# Side-chain swaps in an antibody Fv against a Legionella phage envelope protein

The target was a phage envelope protein from Legionella, or possibly one domain of it.

Target sequence: MKPSTEAIAFIKQSLDGCFNNTIIFPEHVKKLAEMGVIRYEVDLKANHIDYYFNDKTTHREEIALTQTAVNNNFDKESVQKTISAIQQQMIDYPTFLERIVAAGTQKYVVDIIAQQVIYQGMEEQLIEDFPKTEQKQSIPCE

Starting Fv, numbered sequentially along each chain: VH: QVQLQESGAEVMKPGASVKISCKATGYTLNLNHMEWMKQRPGGGLEYIGEIFTRSGKIYYNEKFKGKATFTADTSSNTAYMQLSSLTSEDSAVYYCARKYGRDYYWGQGTTLTVSS VL: DIELTQSPATLSVTPGDSVSLSCRASQSVGNFLHWYQQKSHEPPRLLIKYVNTLESGIPSRFSGSGSGTDFTLSINSVETEDFGMYFCGQVVDLPKTFGGGTKLEIK

A model of the two together, with the target as the first chain:
């Protein structure tokens, strides 16, 4: 079983919005949740995004997320600084991706149900809760 | 192709103010961010600050607070930097720059000469 | 503010020579250091991002290394088009700051 054509088209449009700064993280997540997505996994090493639906179907977007080489050493502090910068709107989503890769992030998981983002390095990870309600209307995608 | 076009060279007297413009043009154009830099002859680059037009957020390097003021007109895709109370120390080339997608674009530079 | 100190101030070389340019930060910048090239009468351009990632279209004779506080830009077999100014810049903290530059000039 596979996701509907409408869900896939919506994912592509919403993802384009993230890269073009025309959509923000809360709206991106809201749209994905309305289409039944419960989590998605951004693989920065393999350059694809896997979307997991509540009906147990999955969808993969093959996309060039970043050209920056993945650092094998996970620098948790640098990842935290980068998360703060995007939440304060001091950087955009393409810059965010470049920085977390340079800081050693190989993959991150957006768990919509748990409302957490898990940043994974080679041997370490960092768990961050979703931004609080007052911040959501201005924060770029993550 | 994206281009940043700055206003032309300026010769000003001490104490005056000047407003430098930076117009973004191209096929896929949406002004939402601009950075500003200063470069004096023989000197390195100095970051003045940046403006995010979507959020209205502005950051000024402490060295330029009170000197530089950023504004933007999103309908014309133009960012502005005003420099006030000009002195000879303000004589420099001023650049606007922005990151769009994966590429970083620079204006051609605006030469400001402050002379008595 | 994070200070970046570049050395030497000037390098005089003959085309074909290999060179190294140094950049030292007053405190750790992690891997958040970039290198810029500026030719006469042109704006700067980004050459290398995040220590060692070449921008699109930058020749492979350019390379970068280092981490934390000590960084090096290397050019293997300098070509005539490489002469000009080179700046390092950090993007870990605001304000963004730049080194004073190294002038690469023909001997």

Nothing was tested at the bench, and all structures and binding effects were computed.

## 1. Light-chain K49I

Relative to the starting design, which served as the first reference, light-chain K49I did not appreciably alter the predicted association with the target. Lys49, a framework residue, had formed a salt bridge with target Glu98, whereas isoleucine only grazed target Gln67 and Thr68. Meanwhile, light-chain Tyr50 gained a hydrogen bond to Glu98, and heavy-chain Arg102 settled against target Thr66. These contacts may have offset the lost ion pair. The swap was not kept.

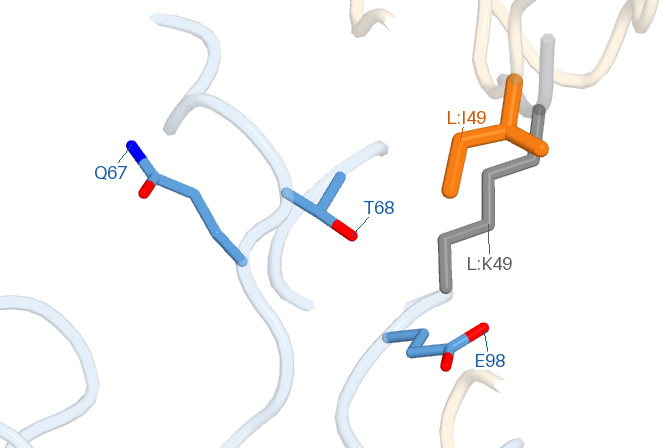
Light-chain K49I near target Gln67, Thr68 and Glu98, with the old side chain in gray, the new one in orange and target residues in blue. In every panel, a dashed line is a polar contact in that particular model; the text follows the consensus of the predictions, so the two can differ.

## 2. Light-chain F32T

Light-chain F32T was notable because it severely impaired predicted binding. In CDR-L1, Phe32 had rested against Ser78, Arg99 and Ala102, all in target helices. The variant could not be placed reliably, so its contacts were unknown. Threonine is short and partly polar, and probably could not cover the same surface as a phenyl ring. Phe32 stayed.

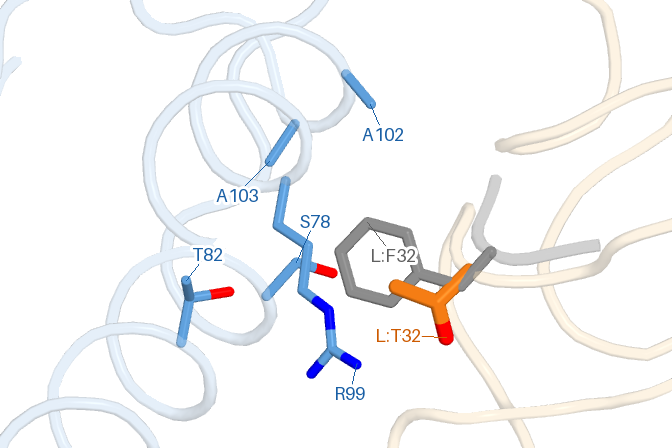
Light-chain F32T beside target Ser78, Thr82, Arg99, Ala102 and Ala103.

## 3. Heavy-chain K99L

Incorporating heavy-chain K99L sharply reduced the expected affinity. From CDR-H3, Lys99 had donated a hydrogen bond to target Thr95 and paired with target Glu98. Leucine can do neither, and no dependable binding mode emerged. Loss of the amino group facing this polar patch was a plausible cause, and the swap was discarded.

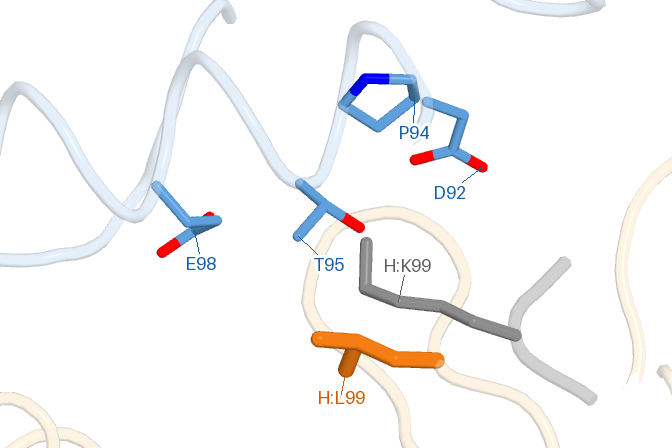
Heavy-chain K99L with target Asp92, Pro94, Thr95 and Glu98.

## 4. Light-chain F32P

For light-chain F32P, the computed verdict on binding was strongly unfavorable. Proline removed the aromatic ring that had lain against target Ser78, Arg99 and Ala102, and the geometry of the complex became uncertain. Proline also restricts the backbone, but the similar result with threonine suggested that losing the ring was explanation enough. The reference was unchanged.

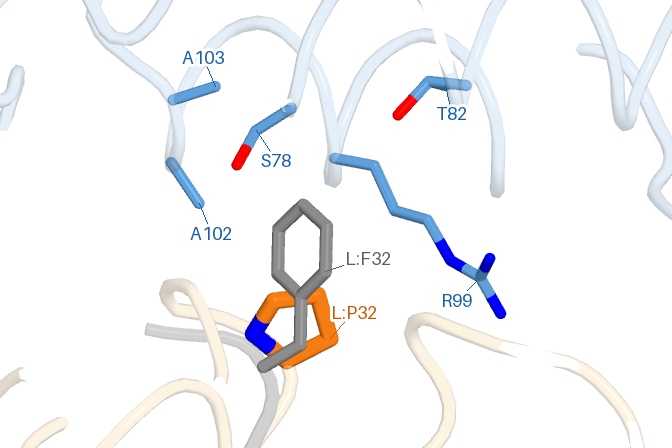
Light-chain F32P opposite target Ser78, Thr82, Arg99, Ala102 and Ala103.

## 5. Heavy-chain K99R

Compared with the reference, heavy-chain K99R greatly weakened the modelled association. Arginine preserved the positive charge, yet gave no trustworthy arrangement to replace the contacts of Lys99 with target Thr95 and Glu98. Charge alone therefore seemed insufficient. A broad, planar guanidinium group may not fit where lysine's compact amino group did. Lysine was retained.

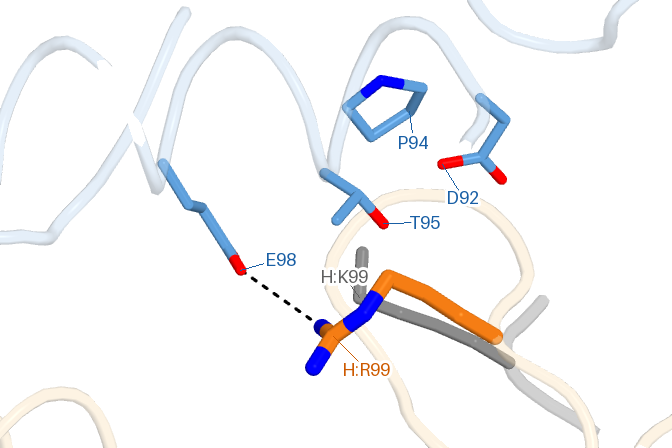
Heavy-chain K99R near target Asp92, Pro94, Thr95 and Glu98.

## 6. Light-chain Y50K

Light-chain Y50K merited attention for badly impairing predicted binding. Tyr50 of CDR-L2 had packed against target Thr68, Glu98, Arg99 and Ala102, and with lysine the binder had no well-defined position. Although lysine could in principle pair with Glu98, it lacks a flat packing face and would bring positive charge near Arg99. Either feature might have contributed, and Tyr50 was kept.

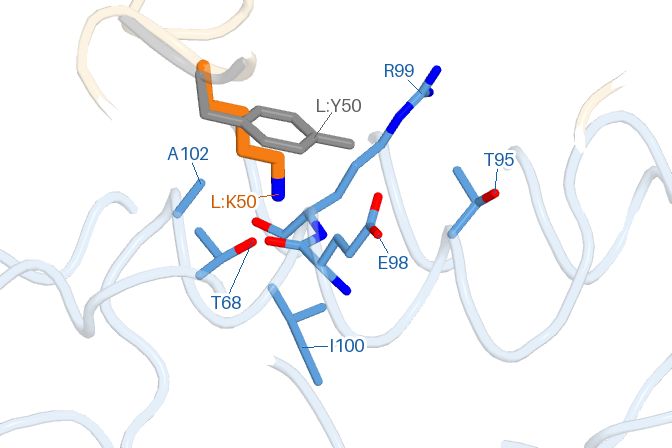
Light-chain Y50K, overlaid on the earlier design's pose, with target Thr68, Thr95, Glu98, Arg99, Ile100 and Ala102.

## 7. Heavy-chain K99Y

Introducing heavy-chain K99Y cut the expected affinity steeply. Tyrosine can donate a hydrogen bond, as Lys99 had to target Thr95, but its neutral ring cannot form the salt bridge to target Glu98. No convincing complex resulted, and the swap was dropped. Together with leucine and arginine, it suggested that the site needed both the charge and the slender shape of lysine.

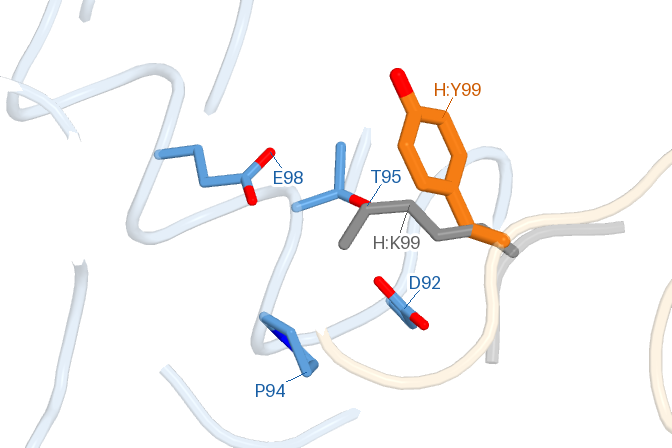
Heavy-chain K99Y, overlaid on the earlier design's pose, with target Asp92, Pro94, Thr95 and Glu98.

## 8. Light-chain F32H

The predicted verdict on light-chain F32H was highly unfavorable. Histidine kept an aromatic ring where Phe32 had met target Ser78, Arg99 and Ala102, but the binding orientation was again unresolved. Imidazole is smaller and more polar than phenyl. All the substitutions here were thus consistent with a need for a large nonpolar face, and phenylalanine remained.

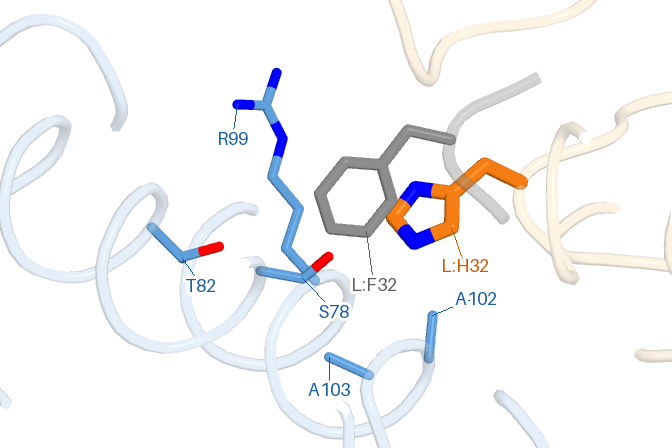
Light-chain F32H alongside target Ser78, Thr82, Arg99, Ala102 and Ala103.

## 9. Light-chain V91W

Against the reference, light-chain V91W markedly weakened the computed association. Val91 in CDR-L3 had made only glancing contact with target Arg99. Tryptophan might have stacked against that arginine, but the variant yielded no credible placement. The indole was perhaps too bulky for the site, since a sparse contact need not mean spare room. The swap was set aside.

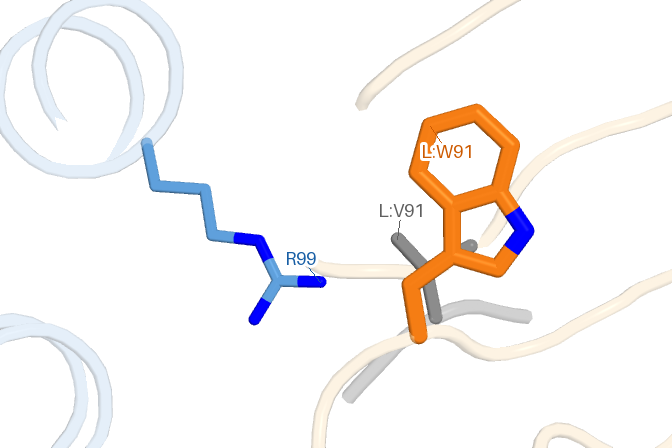
Light-chain V91W next to target Arg99.

## 10. Light-chain K49Y

Light-chain K49Y was instructive in that it greatly impaired modelled binding. The salt bridge from Lys49 to target Glu98 was removed, and the complex could no longer be modelled with confidence. Isoleucine had given up the same bridge without evident cost, so the size or shape of the tyrosine ring was a likelier cause than the lost charge. Lys49 remained.

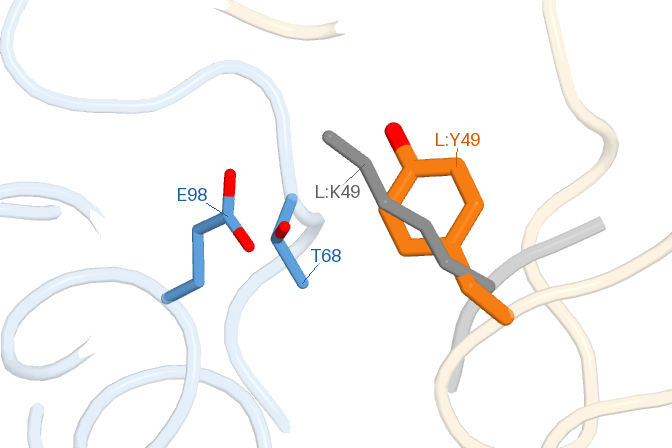
Light-chain K49Y with target Thr68 and Glu98.

## 11. Heavy-chain L31N

Incorporating heavy-chain L31N raised the predicted affinity. Leu31 in CDR-H1 had made no persistent contact with the target. Asn31 packed against Asn21, in a target loop, and hydrogen-bonded to it through the binder's own backbone. The smaller, polar side chain may have allowed CDR-H1 to approach this polar loop more closely. The variant became the reference.

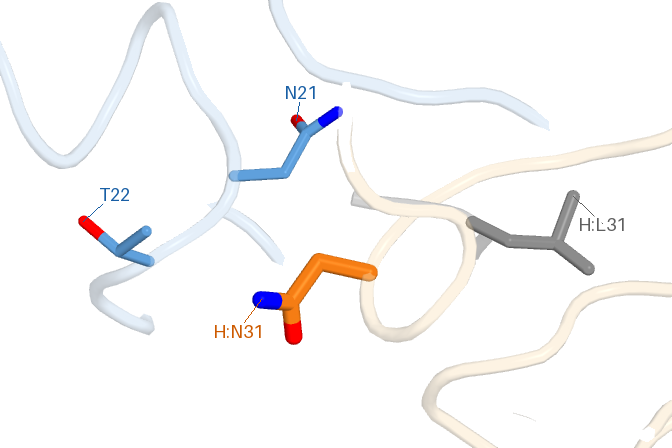
Heavy-chain L31N near target Asn21 and Thr22, with the old binder overlaid on the new pose.

## 12. Light-chain V92E

For light-chain V92E, the computed verdict was essentially neutral. Val92 in CDR-L3 had just brushed target Lys81, and glutamate formed a salt bridge with it. Heavy-chain Arg102 and light-chain Lys49 also gained packing against target Thr66, while heavy-chain Lys99 lost its packing against target Thr95. The new ion pair may have done little more than repay the cost of stripping water from the charges. The swap was not carried forward.

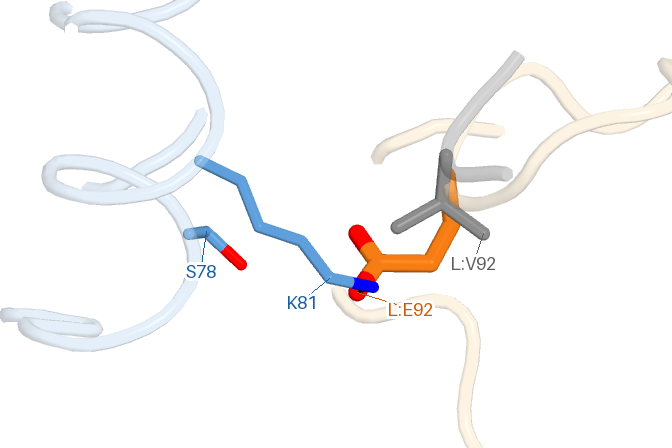
Light-chain V92E beside target Ser78 and Lys81.

## 13. Heavy-chain K57V

Relative to the reference, heavy-chain K57V strengthened the predicted association. In that reference, Lys57 of CDR-H2 had hydrogen-bonded to the backbone of target Gln88; valine instead packed against target Gln89. The gain came although heavy-chain Lys99 lost packing against target Thr95, and light-chain Thr53 against target Thr68. A short, branched side chain may have suited this loop because it gives up less freedom on binding than lysine. The new reference carried heavy-chain L31N/K57V.

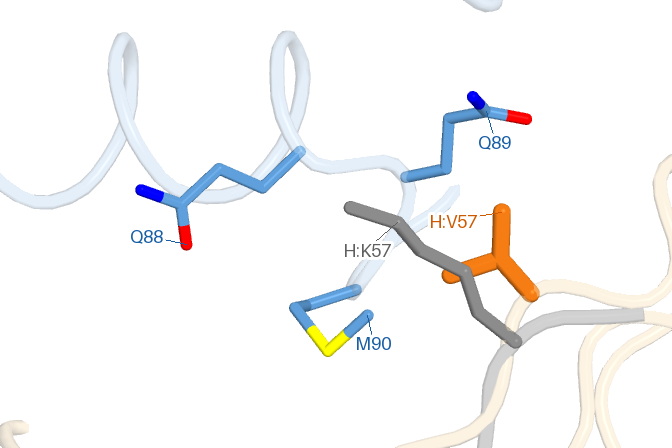
Heavy-chain K57V with target Gln88, Gln89 and Met90.

## 14. Heavy-chain K99Y on the L31N/K57V background

Heavy-chain K99Y bore a second look, because it severely impaired predicted binding on this background too. Lys99 now made only its salt bridge to target Glu98, yet tyrosine again left the binder without a reliable placement. This suggested that the ion pair, or the fit of lysine itself, mattered more than the earlier hydrogen bond to target Thr95. The reference stood.

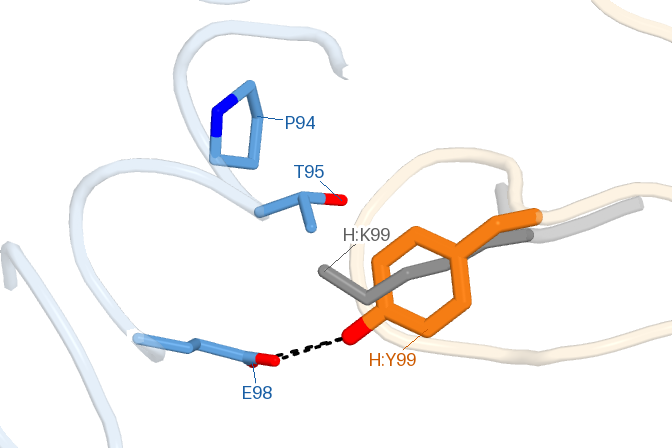
Heavy-chain K99Y near target Pro94, Thr95 and Glu98.

## 15. Heavy-chain Y100H

Introducing heavy-chain Y100H boosted the expected affinity. Neither tyrosine nor histidine at this CDR-H3 position touched the target consistently, so the contacts did not explain the gain. An indirect effect on the loop, which also bears Lys99, was possible but unproven. The swap joined L31N/K57V in the reference.

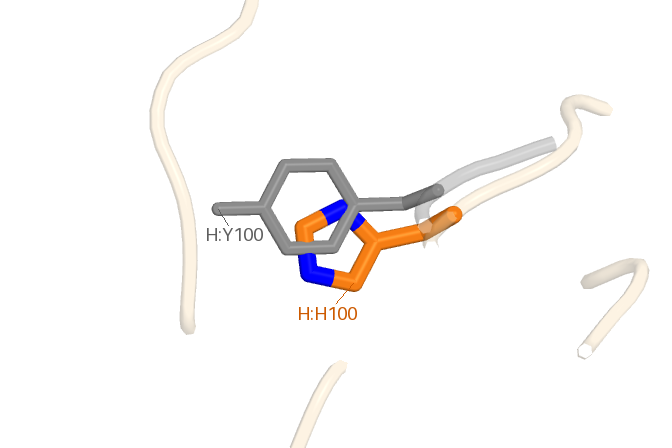
Heavy-chain Y100H, with no target residue close enough to be drawn.

## 16. Heavy-chain N31L

The modelled verdict on heavy-chain N31L was unfavorable. Restoring leucine removed the packing and backbone hydrogen bond to target Asn21. Nearby, heavy-chain His33 lost its hydrogen bond to the backbone of target Gln89 and its packing against target Met90 and Ile91. New packing by heavy-chain Phe52 on Met90 and heavy-chain Ser55 on Gln89 apparently did not compensate. The reversal suggested that Asn31 helped seat CDR-H1 beyond its own contact, and it was retained.

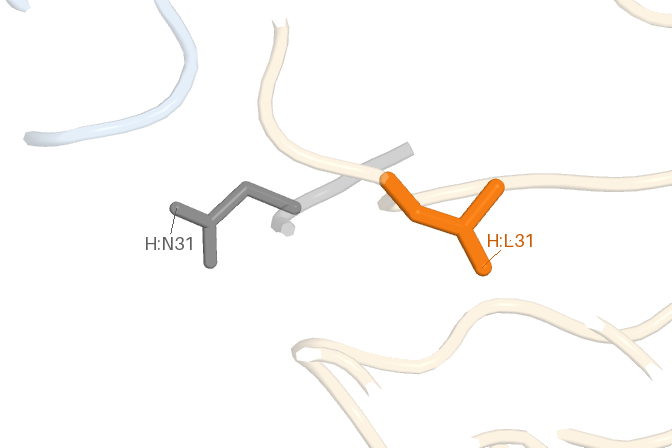
Heavy-chain N31L, with the old binder overlaid on the new pose and no target residue close enough to be drawn.

## 17. Heavy-chain R102G

Compared with the reference, heavy-chain R102G left the predicted association about the same. Arg102 in CDR-H3 had packed against target Thr66, whereas glycine made only marginal contact with Thr66 and Glu98. Since the whole side chain could be removed with little effect, its packing probably contributed little. The swap was not adopted.

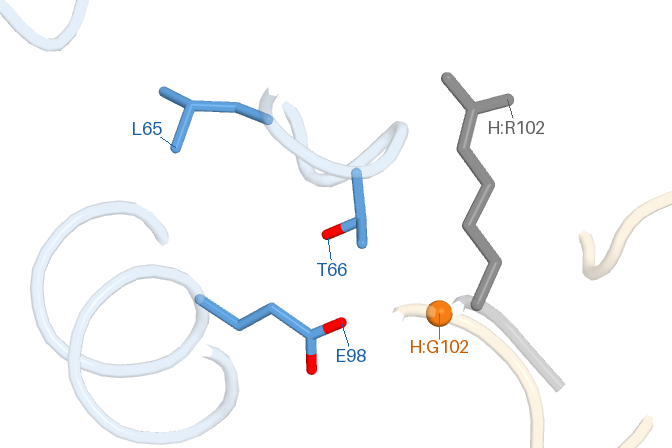
Heavy-chain R102G with target Leu65, Thr66 and Glu98.

## The best design

The best design carried heavy-chain L31N/K57V/Y100H and the original light chain. It was predicted to bind far better than the starting Fv, and its interface was modelled with confidence.

Final sequence: VH: QVQLQESGAEVMKPGASVKISCKATGYTLNNNHMEWMKQRPGGGLEYIGEIFTRSGVIYYNEKFKGKATFTADTSSNTAYMQLSSLTSEDSAVYYCARKHGRDYYWGQGTTLTVSS VL: DIELTQSPATLSVTPGDSVSLSCRASQSVGNFLHWYQQKSHEPPRLLIKYVNTLESGIPSRFSGSGSGTDFTLSINSVETEDFGMYFCGQVVDLPKTFGGGTKLEIK

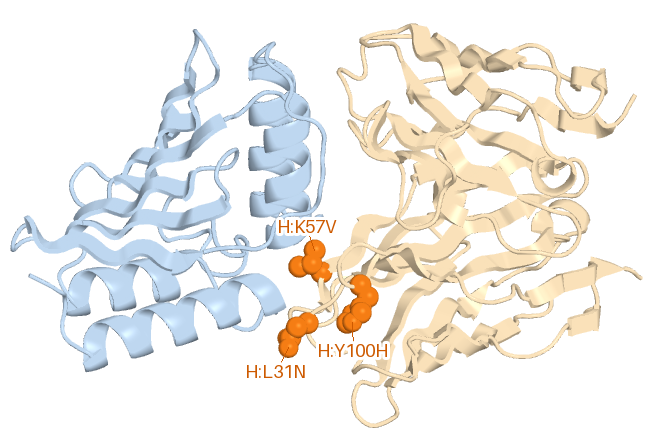
The whole final complex, with the target in pale blue, the binder in pale orange and the side chains that differ from the start as orange spheres.

## What the predictions favored against this target

The target helix bearing Glu98, Arg99 and Ala102 appeared to anchor the interface. The predictions favored broad aromatic faces against it, from light-chain Phe32 and Tyr50, and a lysine at heavy-chain position 99 to pair with Glu98. They strongly disfavored threonine, proline or histidine in place of Phe32, lysine in place of Tyr50, and leucine, tyrosine or even arginine in place of Lys99. Large rings were also best avoided at light-chain positions 49 and 91.

The target loops around Asn21 and Gln89 offered room for predicted gains. They favored compact side chains, with polar asparagine at heavy-chain position 31 and nonpolar valine at position 57. Heavy-chain His33, Phe52, Arg54, Ser55 and Tyr59 also met these loops, but were never varied. Histidine was preferred to tyrosine at heavy-chain position 100, for reasons the contacts did not reveal.

Other charged contacts counted for less. Removing the salt bridge at light-chain position 49 with isoleucine, adding one at light-chain position 92, or trimming heavy-chain Arg102 to glycine each left predicted binding about the same. Overall, the predictions favored preserving the aromatic and lysine anchors while fitting small side chains to the target's loops.